Student: What surface does this nanobody cover on its target, the phosphocarrier protein HPr from Bacillota?

The target sequence is: MTQRTVTIKTSLDARQAAYFVQTASKFNSEIQVSVEDKKINAKSIMGTIALNMKEGQTATIFADGADEALAVEELAAVLC

The starting nanobody is: QVQLQESGGGLVQAGGSLKLSCTASGLVSSLAAMGWFRQIARKKREFVASIMIEYGILNYLDSVKGRFIISRDDAKNTLYLQMNSLKPEDTAVYYCAAALRIGPEPLPEYFDYWGQGTQVTVSS

A model of the two together, with the target as the first chain:
């Protein structure tokens, strides 16, 4: 299991949330994202929108699987 | 391969309404997004509205929010743009576009397929 913490550069609207979920869905790893003690499945559009990720917040990406290292790297790049 | 065919453009007075249609054919099951762009007076194509097909998420250009409504009939593979309260500045060629993948920005370079365009002219 790998994790990475980033500061969100730009608030995510619904379109950007869809892009994030599409990116997460490329990976076989189980992926979660945590913001302000809320933790959701990164492959869930409803969960990702519900996080309401805003510029300046801190997000932690968790991945567990064979492609976990690449997953956290690519998803961190989407957020920062 | 996907082919897009627009219809519904025309001349309308300011304050009026038009509904654009775009029928998709070919490998339509591969599409992740569909949307509308417009080109005003030889400017770059401007994003108007889109739908993320799998998620049902809608996105609009700020200046058209509340006036334009994007929708899709999945059974007919047809995308619609209901344009209400039209203004002279909405005069443009409107293009239907489709993408195999959702891009990081709603820009023309992230859309893979394009229709021929349909003229919308709004007179004052």
């Amino acid at each position: 299991m790998t994790q990475r913490t980033v500061t969100i550069k730009t608030s995510l609207d619904a379109r950007q949330a869809a892009y994030f979920v599409q990116t997460a869905s490329k990976f076989n790893s189980e992926i979660q994202v945590s913001v302000e003690d809320k933790k959701i499945n990164a492959k869930s559009i409803m969960g990702t929108i519900a996080l309401n990720m805003k510029e300046g917040q801190t997000a932690t990406i968790f991945a567990d699987g064979a492609d976990e290292a690449l997953a956290v790297e690519e998803l961190a790049a989407v957020l920062c | 391969q996907v082919q897009l065919q627009e219809s519904g453009g025309g001349l309308v007075q300011a304050g009026g309404s038009l509904k654009l249609s775009c029928t998709a054919s070919g490998l339509v099951s591969s599409l992740a997004a569909m949307g509308w762009f417009r080109q005003i007076a030889r400017k770059k194509r401007e994003f108007v509205a889109s739908i993320m097909i799998e998620y049902g998420i809608l996105n609009y250009l700020d200046s058209v929010k509340g006036r334009f409504i994007i929708s899709r009939d999945d059974a007919k593979n047809t995308l619609y743009l209901q344009m209400n309260s039209l203004k002279p500045e909405d005069t443009a060629v409107y293009y239907c576009a489709a993408a195999l993948r959702i891009g990081p920005e709603p820009l023309p370079e992230y859309f893979d397929y394009w229709g021929q365009g349909t003229q919308v002219t709004v007179s004052s």

Tutor: It covers a helical patch that mixes nonpolar and polar side chains. All structures and outcomes here are computed, and none has been measured. Numbering runs sequentially along each chain, without an antibody scheme.

In the binder's CDR2 loop, Tyr55 and Ile57 together cover target Ala14, Ala18, Val21 and Ile45, while Met52 and Asn59 meet target Arg15. The CDR3 loop lies against target Arg15, Ala18, Tyr19 and Gln22. Each step edits the best binder so far, called the parent sequence.

Student: How does changing isoleucine 102 to leucine and proline 106 to asparagine affect binding?

Tutor: It erodes predicted binding. Binder Ile102 rests against target Ala18, Tyr19 and Gln22, with a backbone hydrogen bond to Gln22, and Pro106 lies against target Arg15. The variant cannot be placed reliably, so its contacts are unknown and neither edit takes the blame alone.

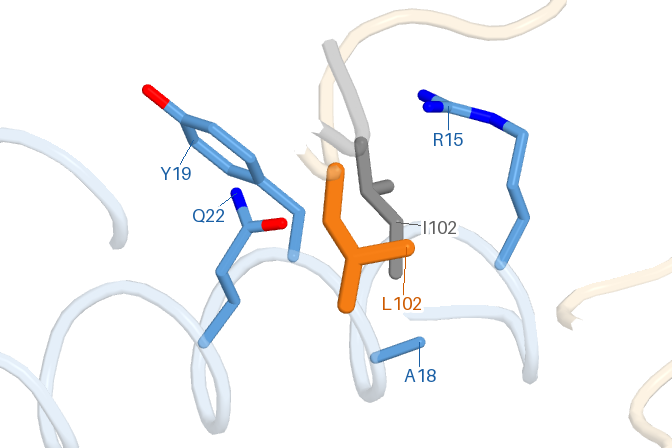
Isoleucine 102 to leucine is overlaid on the parent pose, with the old side chain gray, the new one orange, and target Arg15, Ala18, Tyr19 and Gln22 blue. Only one of the repeated predictions is pictured each time, with dashes for its possible hydrogen bonds; the text goes by what most predictions agree on, which may be fewer bonds.

Student: Is glycine 103 to asparagine, with leucine 107 to arginine, a gain or a loss?

Tutor: A predicted loss. Binder Gly103 makes a backbone hydrogen bond to target Arg15, while Leu107 has no lasting contact. The variant's placement is uncertain. A side chain at 103 may disturb a turn that suits glycine, though the new charge could also matter.

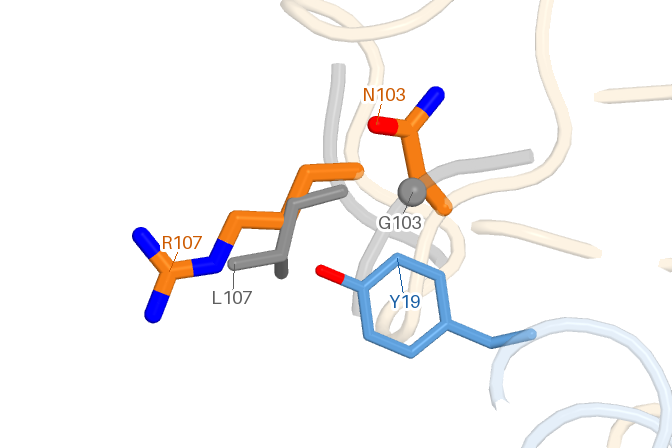
Glycine 103 to asparagine and leucine 107 to arginine appear with target Tyr19.

Student: Is binding diminished by isoleucine 102 to leucine with proline 104 to leucine?

Tutor: Yes, in the prediction. Binder Pro104 touches target Tyr19 and hydrogen-bonds through its backbone to target Arg15. No dependable arrangement emerges for the variant. Proline restricts the backbone, so replacing it may loosen CDR3, but its effect is not isolated.

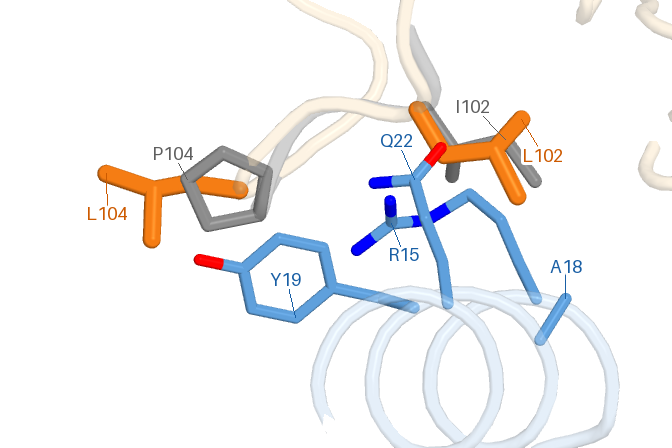
Proline 104 to leucine and isoleucine 102 to leucine are overlaid on the parent pose beside target Arg15, Ala18, Tyr19 and Gln22.

Student: What does isoleucine 102 to methionine do by itself?

Tutor: It weakens modelled binding. The contacts with target Ala18, Tyr19 and Gln22 give way to an uncertain fit. Both side chains are hydrophobic, which suggests that shape matters here and that methionine is too long or flexible.

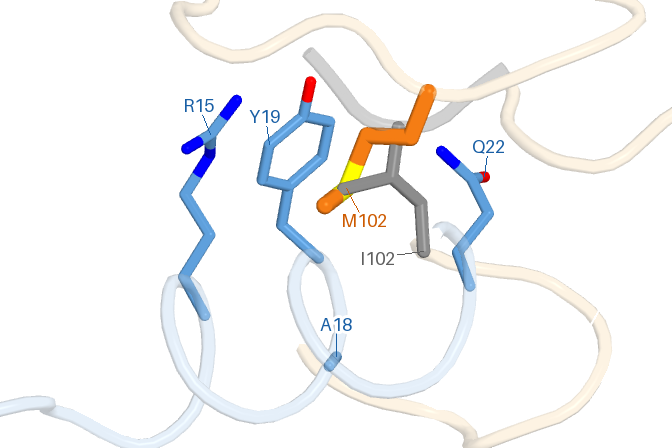
Isoleucine 102 to methionine appears with target Arg15, Ala18, Tyr19 and Gln22.

Student: Do isoleucine 102 to valine and proline 106 to tyrosine help or hurt?

Tutor: They are predicted to hurt. Valine offers one carbon less to the patch around target Tyr19, and tyrosine replaces a compact ring beside target Arg15 with a bulky one. Either could spoil the fit, but the new contacts are unresolved.

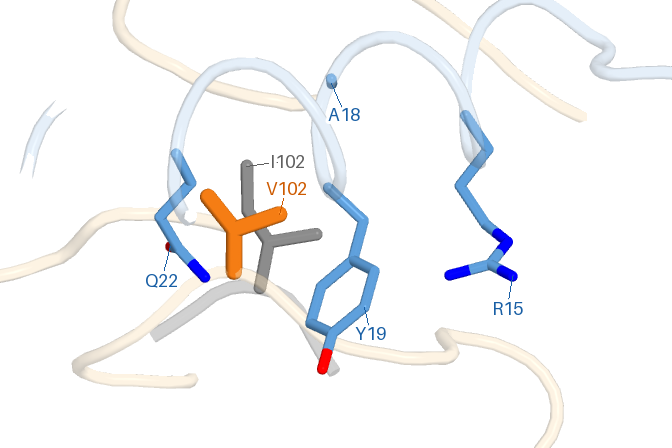
Isoleucine 102 to valine is overlaid on the parent pose beside target Arg15, Ala18, Tyr19 and Gln22.

Student: Does binding fall with arginine 101 to tyrosine and isoleucine 102 to tyrosine?

Tutor: Yes, it is expected to. Binder Arg101 only grazes target Gln22, whereas Ile102 sits directly on the helix. An aromatic ring may crowd that spot, although the variant has no trustworthy placement to confirm it.

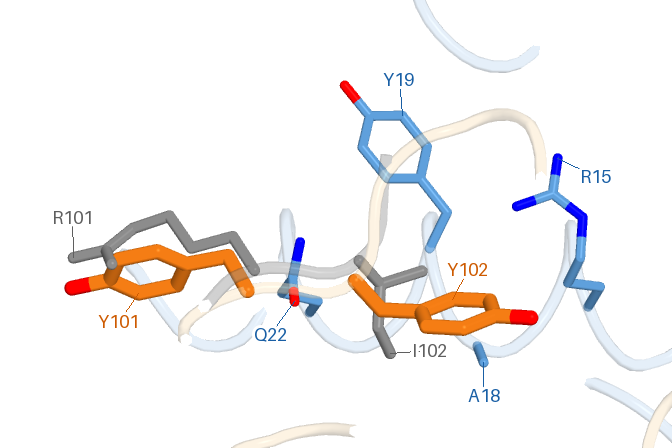
Isoleucine 102 to tyrosine and arginine 101 to tyrosine appear with target Arg15, Ala18, Tyr19 and Gln22.

Student: How does arginine 101 to histidine alone change binding?

Tutor: It lowers predicted binding and leaves the binder's position in doubt. Arginine's faint contact with target Gln22 does not explain this result.

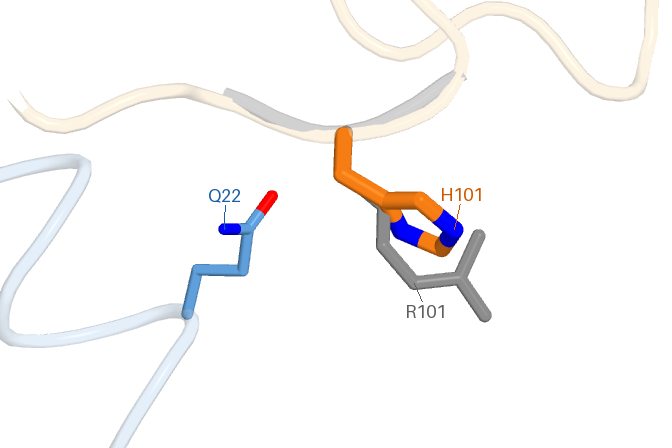
Arginine 101 to histidine is overlaid on the parent pose beside target Gln22.

Student: In CDR2, is tyrosine 55 to alanine a gain or a loss?

Tutor: A loss, as modelled. The binder's ring covers target Ala18, Val21 and Ile45, and without it no convincing complex emerges. Alanine's methyl group is probably too small to cover that nonpolar surface.

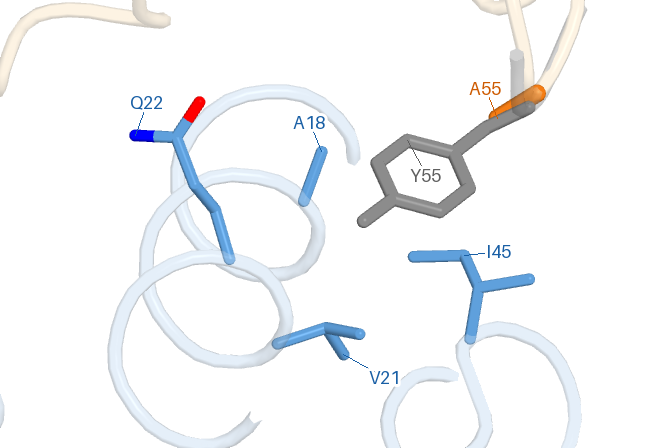
Tyrosine 55 to alanine appears with target Ala18, Val21, Gln22 and Ile45.

Student: Is binding reduced by isoleucine 57 to glutamine with glutamate 105 to proline?

Tutor: Yes, computed binding is reduced. Binder Ile57 leans on target Ala14 and Ile45, while Glu105 just brushes target Arg15. The new contacts are uncertain. A polar amide may suit the nonpolar patch poorly, or the added proline may distort CDR3.

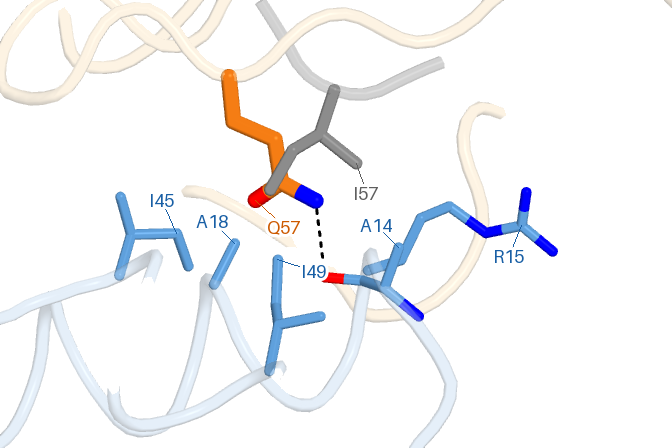
Isoleucine 57 to glutamine appears with target Ala14, Arg15, Ala18, Ile45 and Ile49.

Student: What is the effect of isoleucine 57 to tyrosine with proline 106 to alanine?

Tutor: Predicted binding declines, so the starting design remains the parent sequence. The variant has no reliable placement. Tyrosine may be too bulky beside target Ala14 and Ile45, and alanine may give less support beside target Arg15.

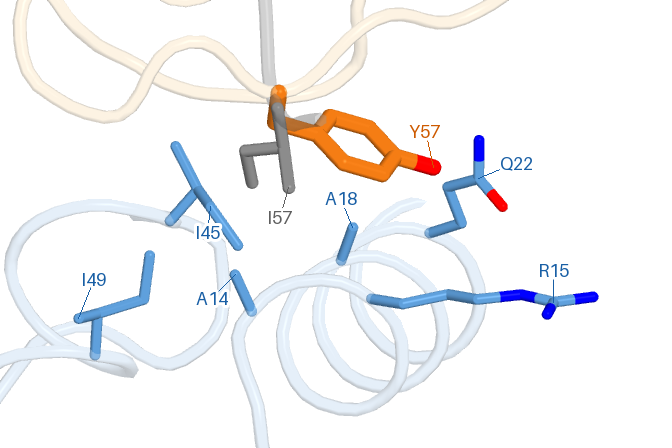
Isoleucine 57 to tyrosine appears with target residues including Ala14, Ile45 and Ile49.

Student: Is asparagine 59 to alanine, with isoleucine 102 to leucine, a gain or a loss?

Tutor: A predicted gain, and both edits enter the parent sequence. Binder Ala59 still meets target Arg15, and Leu102 keeps isoleucine's contacts, including the backbone hydrogen bond to target Gln22. A smaller residue at 59 may give the target's arginine more room. Leucine appears earlier in two losing pairs, which points toward alanine as the helpful edit without proving it.

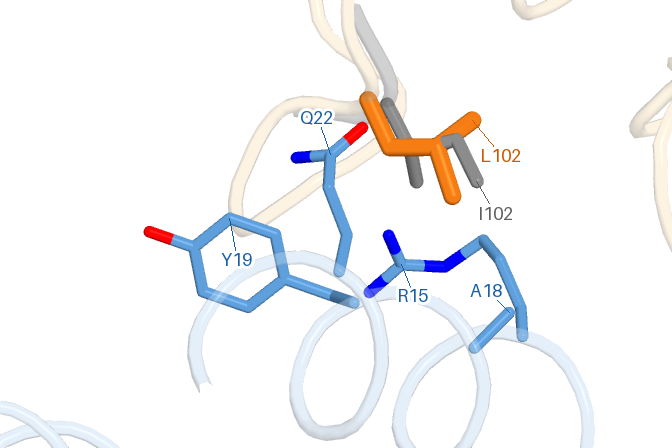
Isoleucine 102 to leucine appears with target Arg15, Ala18, Tyr19 and Gln22.

Student: Is binding diminished by isoleucine 57 to valine with proline 104 to valine?

Tutor: Yes, greatly, in the prediction. One edit shortens the side chain facing target Ala14 and Ile45, and the other removes the rigid ring against target Tyr19. Both loops may lose their fit, though the resulting arrangement is too uncertain to read.

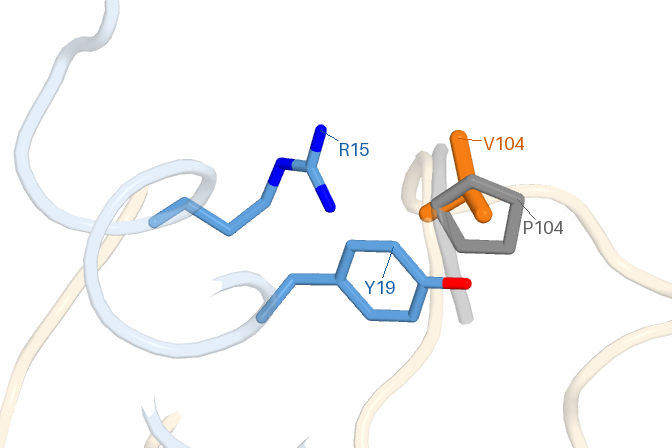
Proline 104 to valine is overlaid on the parent pose beside target Arg15 and Tyr19.

Student: How do leucine 102 to isoleucine and glutamate 105 to arginine change binding?

Tutor: They boost predicted binding, and the parent sequence now carries Ala59, Arg105 and the restored Ile102. Position 102 keeps the same contacts, and Arg105 only skims target Arg15, as glutamate does. The contacts do not explain the gain, and simple charge pairing would favor glutamate.

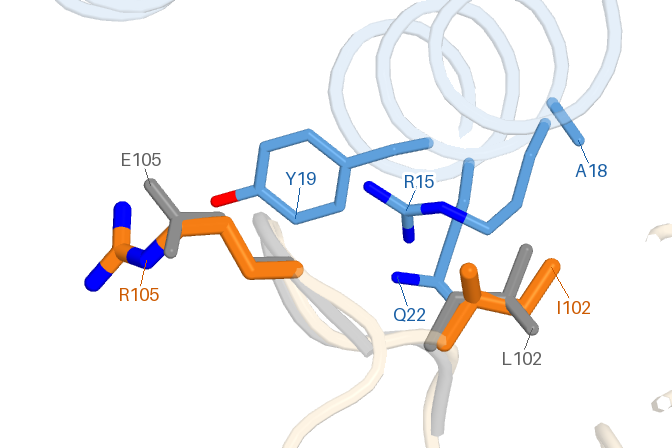
Leucine 102 to isoleucine and glutamate 105 to arginine appear with target Arg15, Ala18, Tyr19 and Gln22.

Student: Do isoleucine 102 to valine and glycine 103 to glutamate help or hurt?

Tutor: They are expected to hurt badly. The edits alter neighbours that hydrogen-bond through their backbones to target Gln22 and Arg15, and the variant cannot be positioned with confidence. Reduced packing or the loss of glycine's backbone freedom could be responsible.

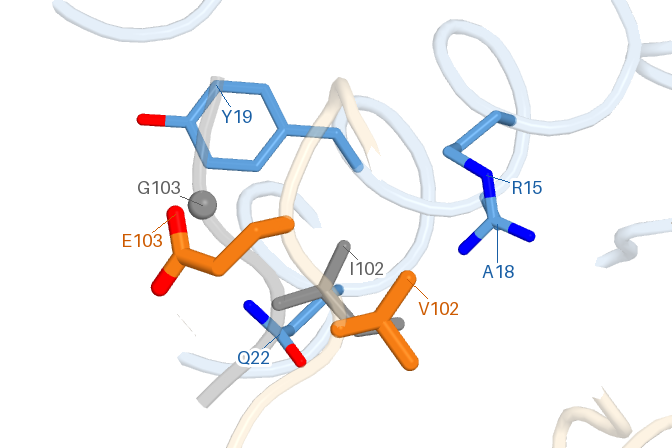
Isoleucine 102 to valine and glycine 103 to glutamate appear with target Arg15, Ala18, Tyr19 and Gln22.

Student: Does binding fall with methionine 52 to isoleucine?

Tutor: No, predicted binding is greatly enhanced, and Ile52 joins the parent sequence. Before the edit, binder Met52 touches target Arg15 and Ala18. Isoleucine touches only Ala18, and binder Tyr55 also loses its contact with target Val21. This single edit earns the credit despite shedding contacts, perhaps because a stiffer, branched side chain sits better on the helix.

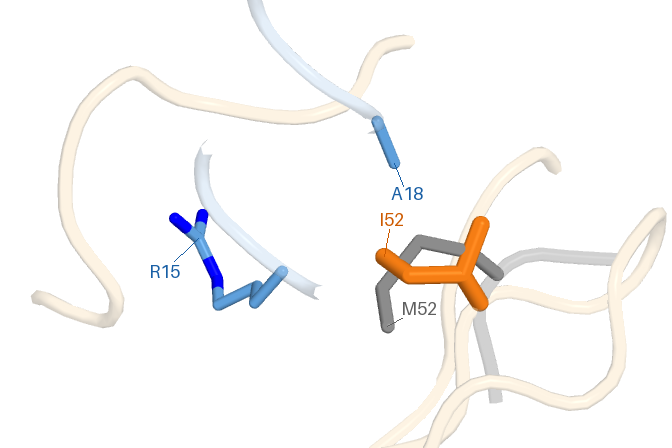
Methionine 52 to isoleucine appears with target Arg15 and Ala18.

Student: What do arginine 101 to asparagine and isoleucine 102 to tryptophan do?

Tutor: They sharply erode modelled binding, leaving no credible placement. Tryptophan may be too large for isoleucine's site on target Ala18, Tyr19 and Gln22. Replacing binder Arg101 could contribute too, as the histidine edit suggests.

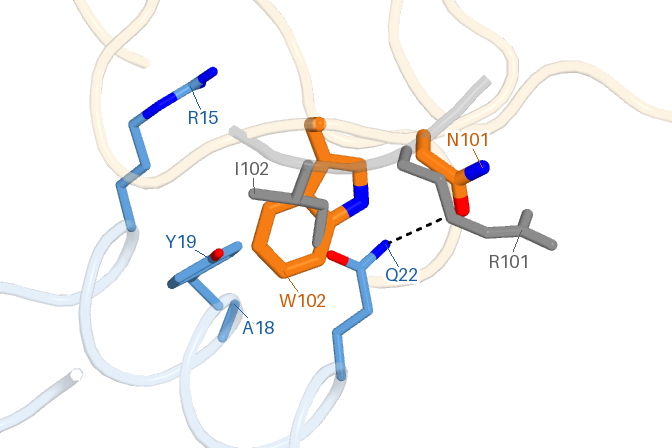
Isoleucine 102 to tryptophan and arginine 101 to asparagine appear with target Arg15, Ala18, Tyr19 and Gln22.

Student: Is isoleucine 52 to valine, with tyrosine 55 to lysine, a gain or a loss?

Tutor: A large predicted loss. Valine offers less surface to target Ala18, and lysine brings a charge where the ring covers target Ala18 and Ile45. Poorer nonpolar packing is a plausible cause, but the new contacts cannot be established.

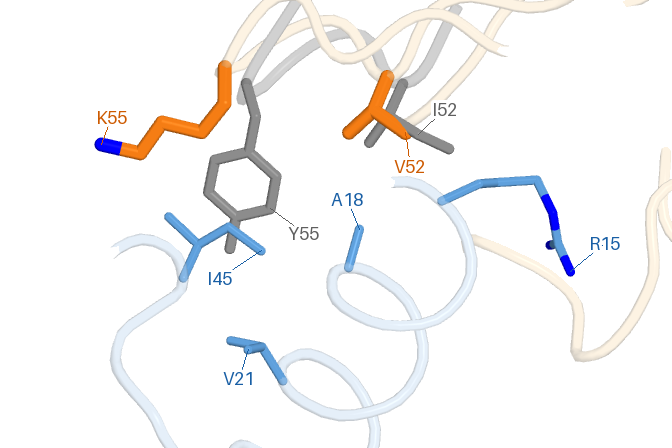
Tyrosine 55 to lysine and isoleucine 52 to valine appear with target Arg15, Ala18, Val21 and Ile45.

Student: Is binding diminished by glycine 103 to threonine with proline 104 to glutamate?

Tutor: Yes, computed binding drops steeply. Yet binder Thr103 keeps the backbone hydrogen bond to target Arg15, and Glu104 still lies against target Tyr19. Elsewhere, binder Ser50 gains a hydrogen bond to target Arg15, while Ile52 loses contact with target Ala18. Replacing the glycine and proline may shift the binder, at a cost the new bond does not repay.

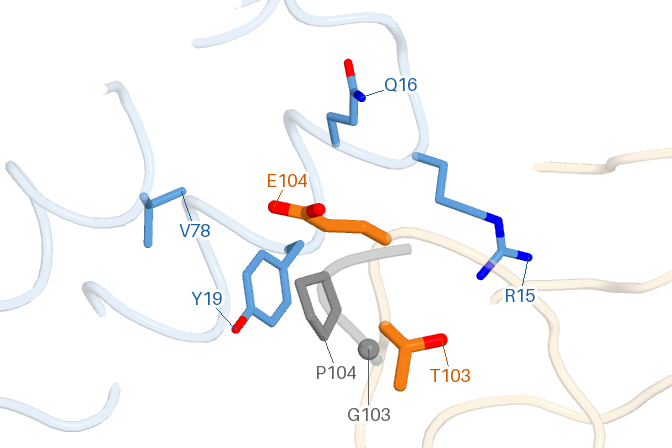
Proline 104 to glutamate and glycine 103 to threonine appear with target Arg15, Gln16, Tyr19 and Val78.

Student: Which design is best overall?

Tutor: The one carrying methionine 52 to isoleucine, asparagine 59 to alanine and glutamate 105 to arginine. It is predicted to bind far better than the start, with a confidently modelled interface.

Its sequence is: QVQLQESGGGLVQAGGSLKLSCTASGLVSSLAAMGWFRQIARKKREFVASIIIEYGILAYLDSVKGRFIISRDDAKNTLYLQMNSLKPEDTAVYYCAAALRIGPRPLPEYFDYWGQGTQVTVSS

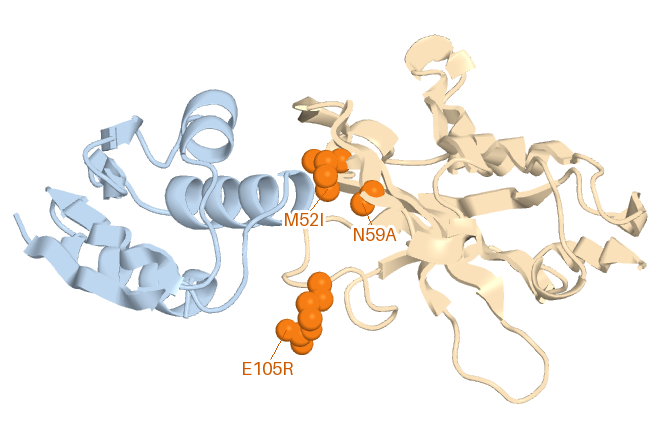
The whole final complex shows the target in pale blue and the binder in pale orange, with side chains that differ from the start as orange spheres.

Student: What does this target want from a binder?

Tutor: The predictions favor nonpolar cover from CDR2: branched Ile52 on target Ala18, aromatic Tyr55 on target Ala18 and Ile45, and Ile57 on target Ala14 and Ile45. In CDR3 they favor isoleucine or leucine at 102, against target Ala18, Tyr19 and Gln22, followed by glycine at 103 and a proline at 104 resting on target Tyr19.

In the final model, target Arg15 is flanked by the binder's compact Ala59 and Pro106, and forms hydrogen bonds with the backbones of Gly103 and Arg105. The support for Ala59 and Arg105 comes only from paired edits.

The predictions argue against methionine at 52 or 102, alanine at 55 and histidine at 101. Less directly, paired edits argue against valine or aromatic rings at 102, lysine or glutamine over the patch around target Ile45, and replacing the glycine and prolines that meet the helix. Overall, they favor well-fitted nonpolar side chains and a preserved loop shape over simply adding contacts.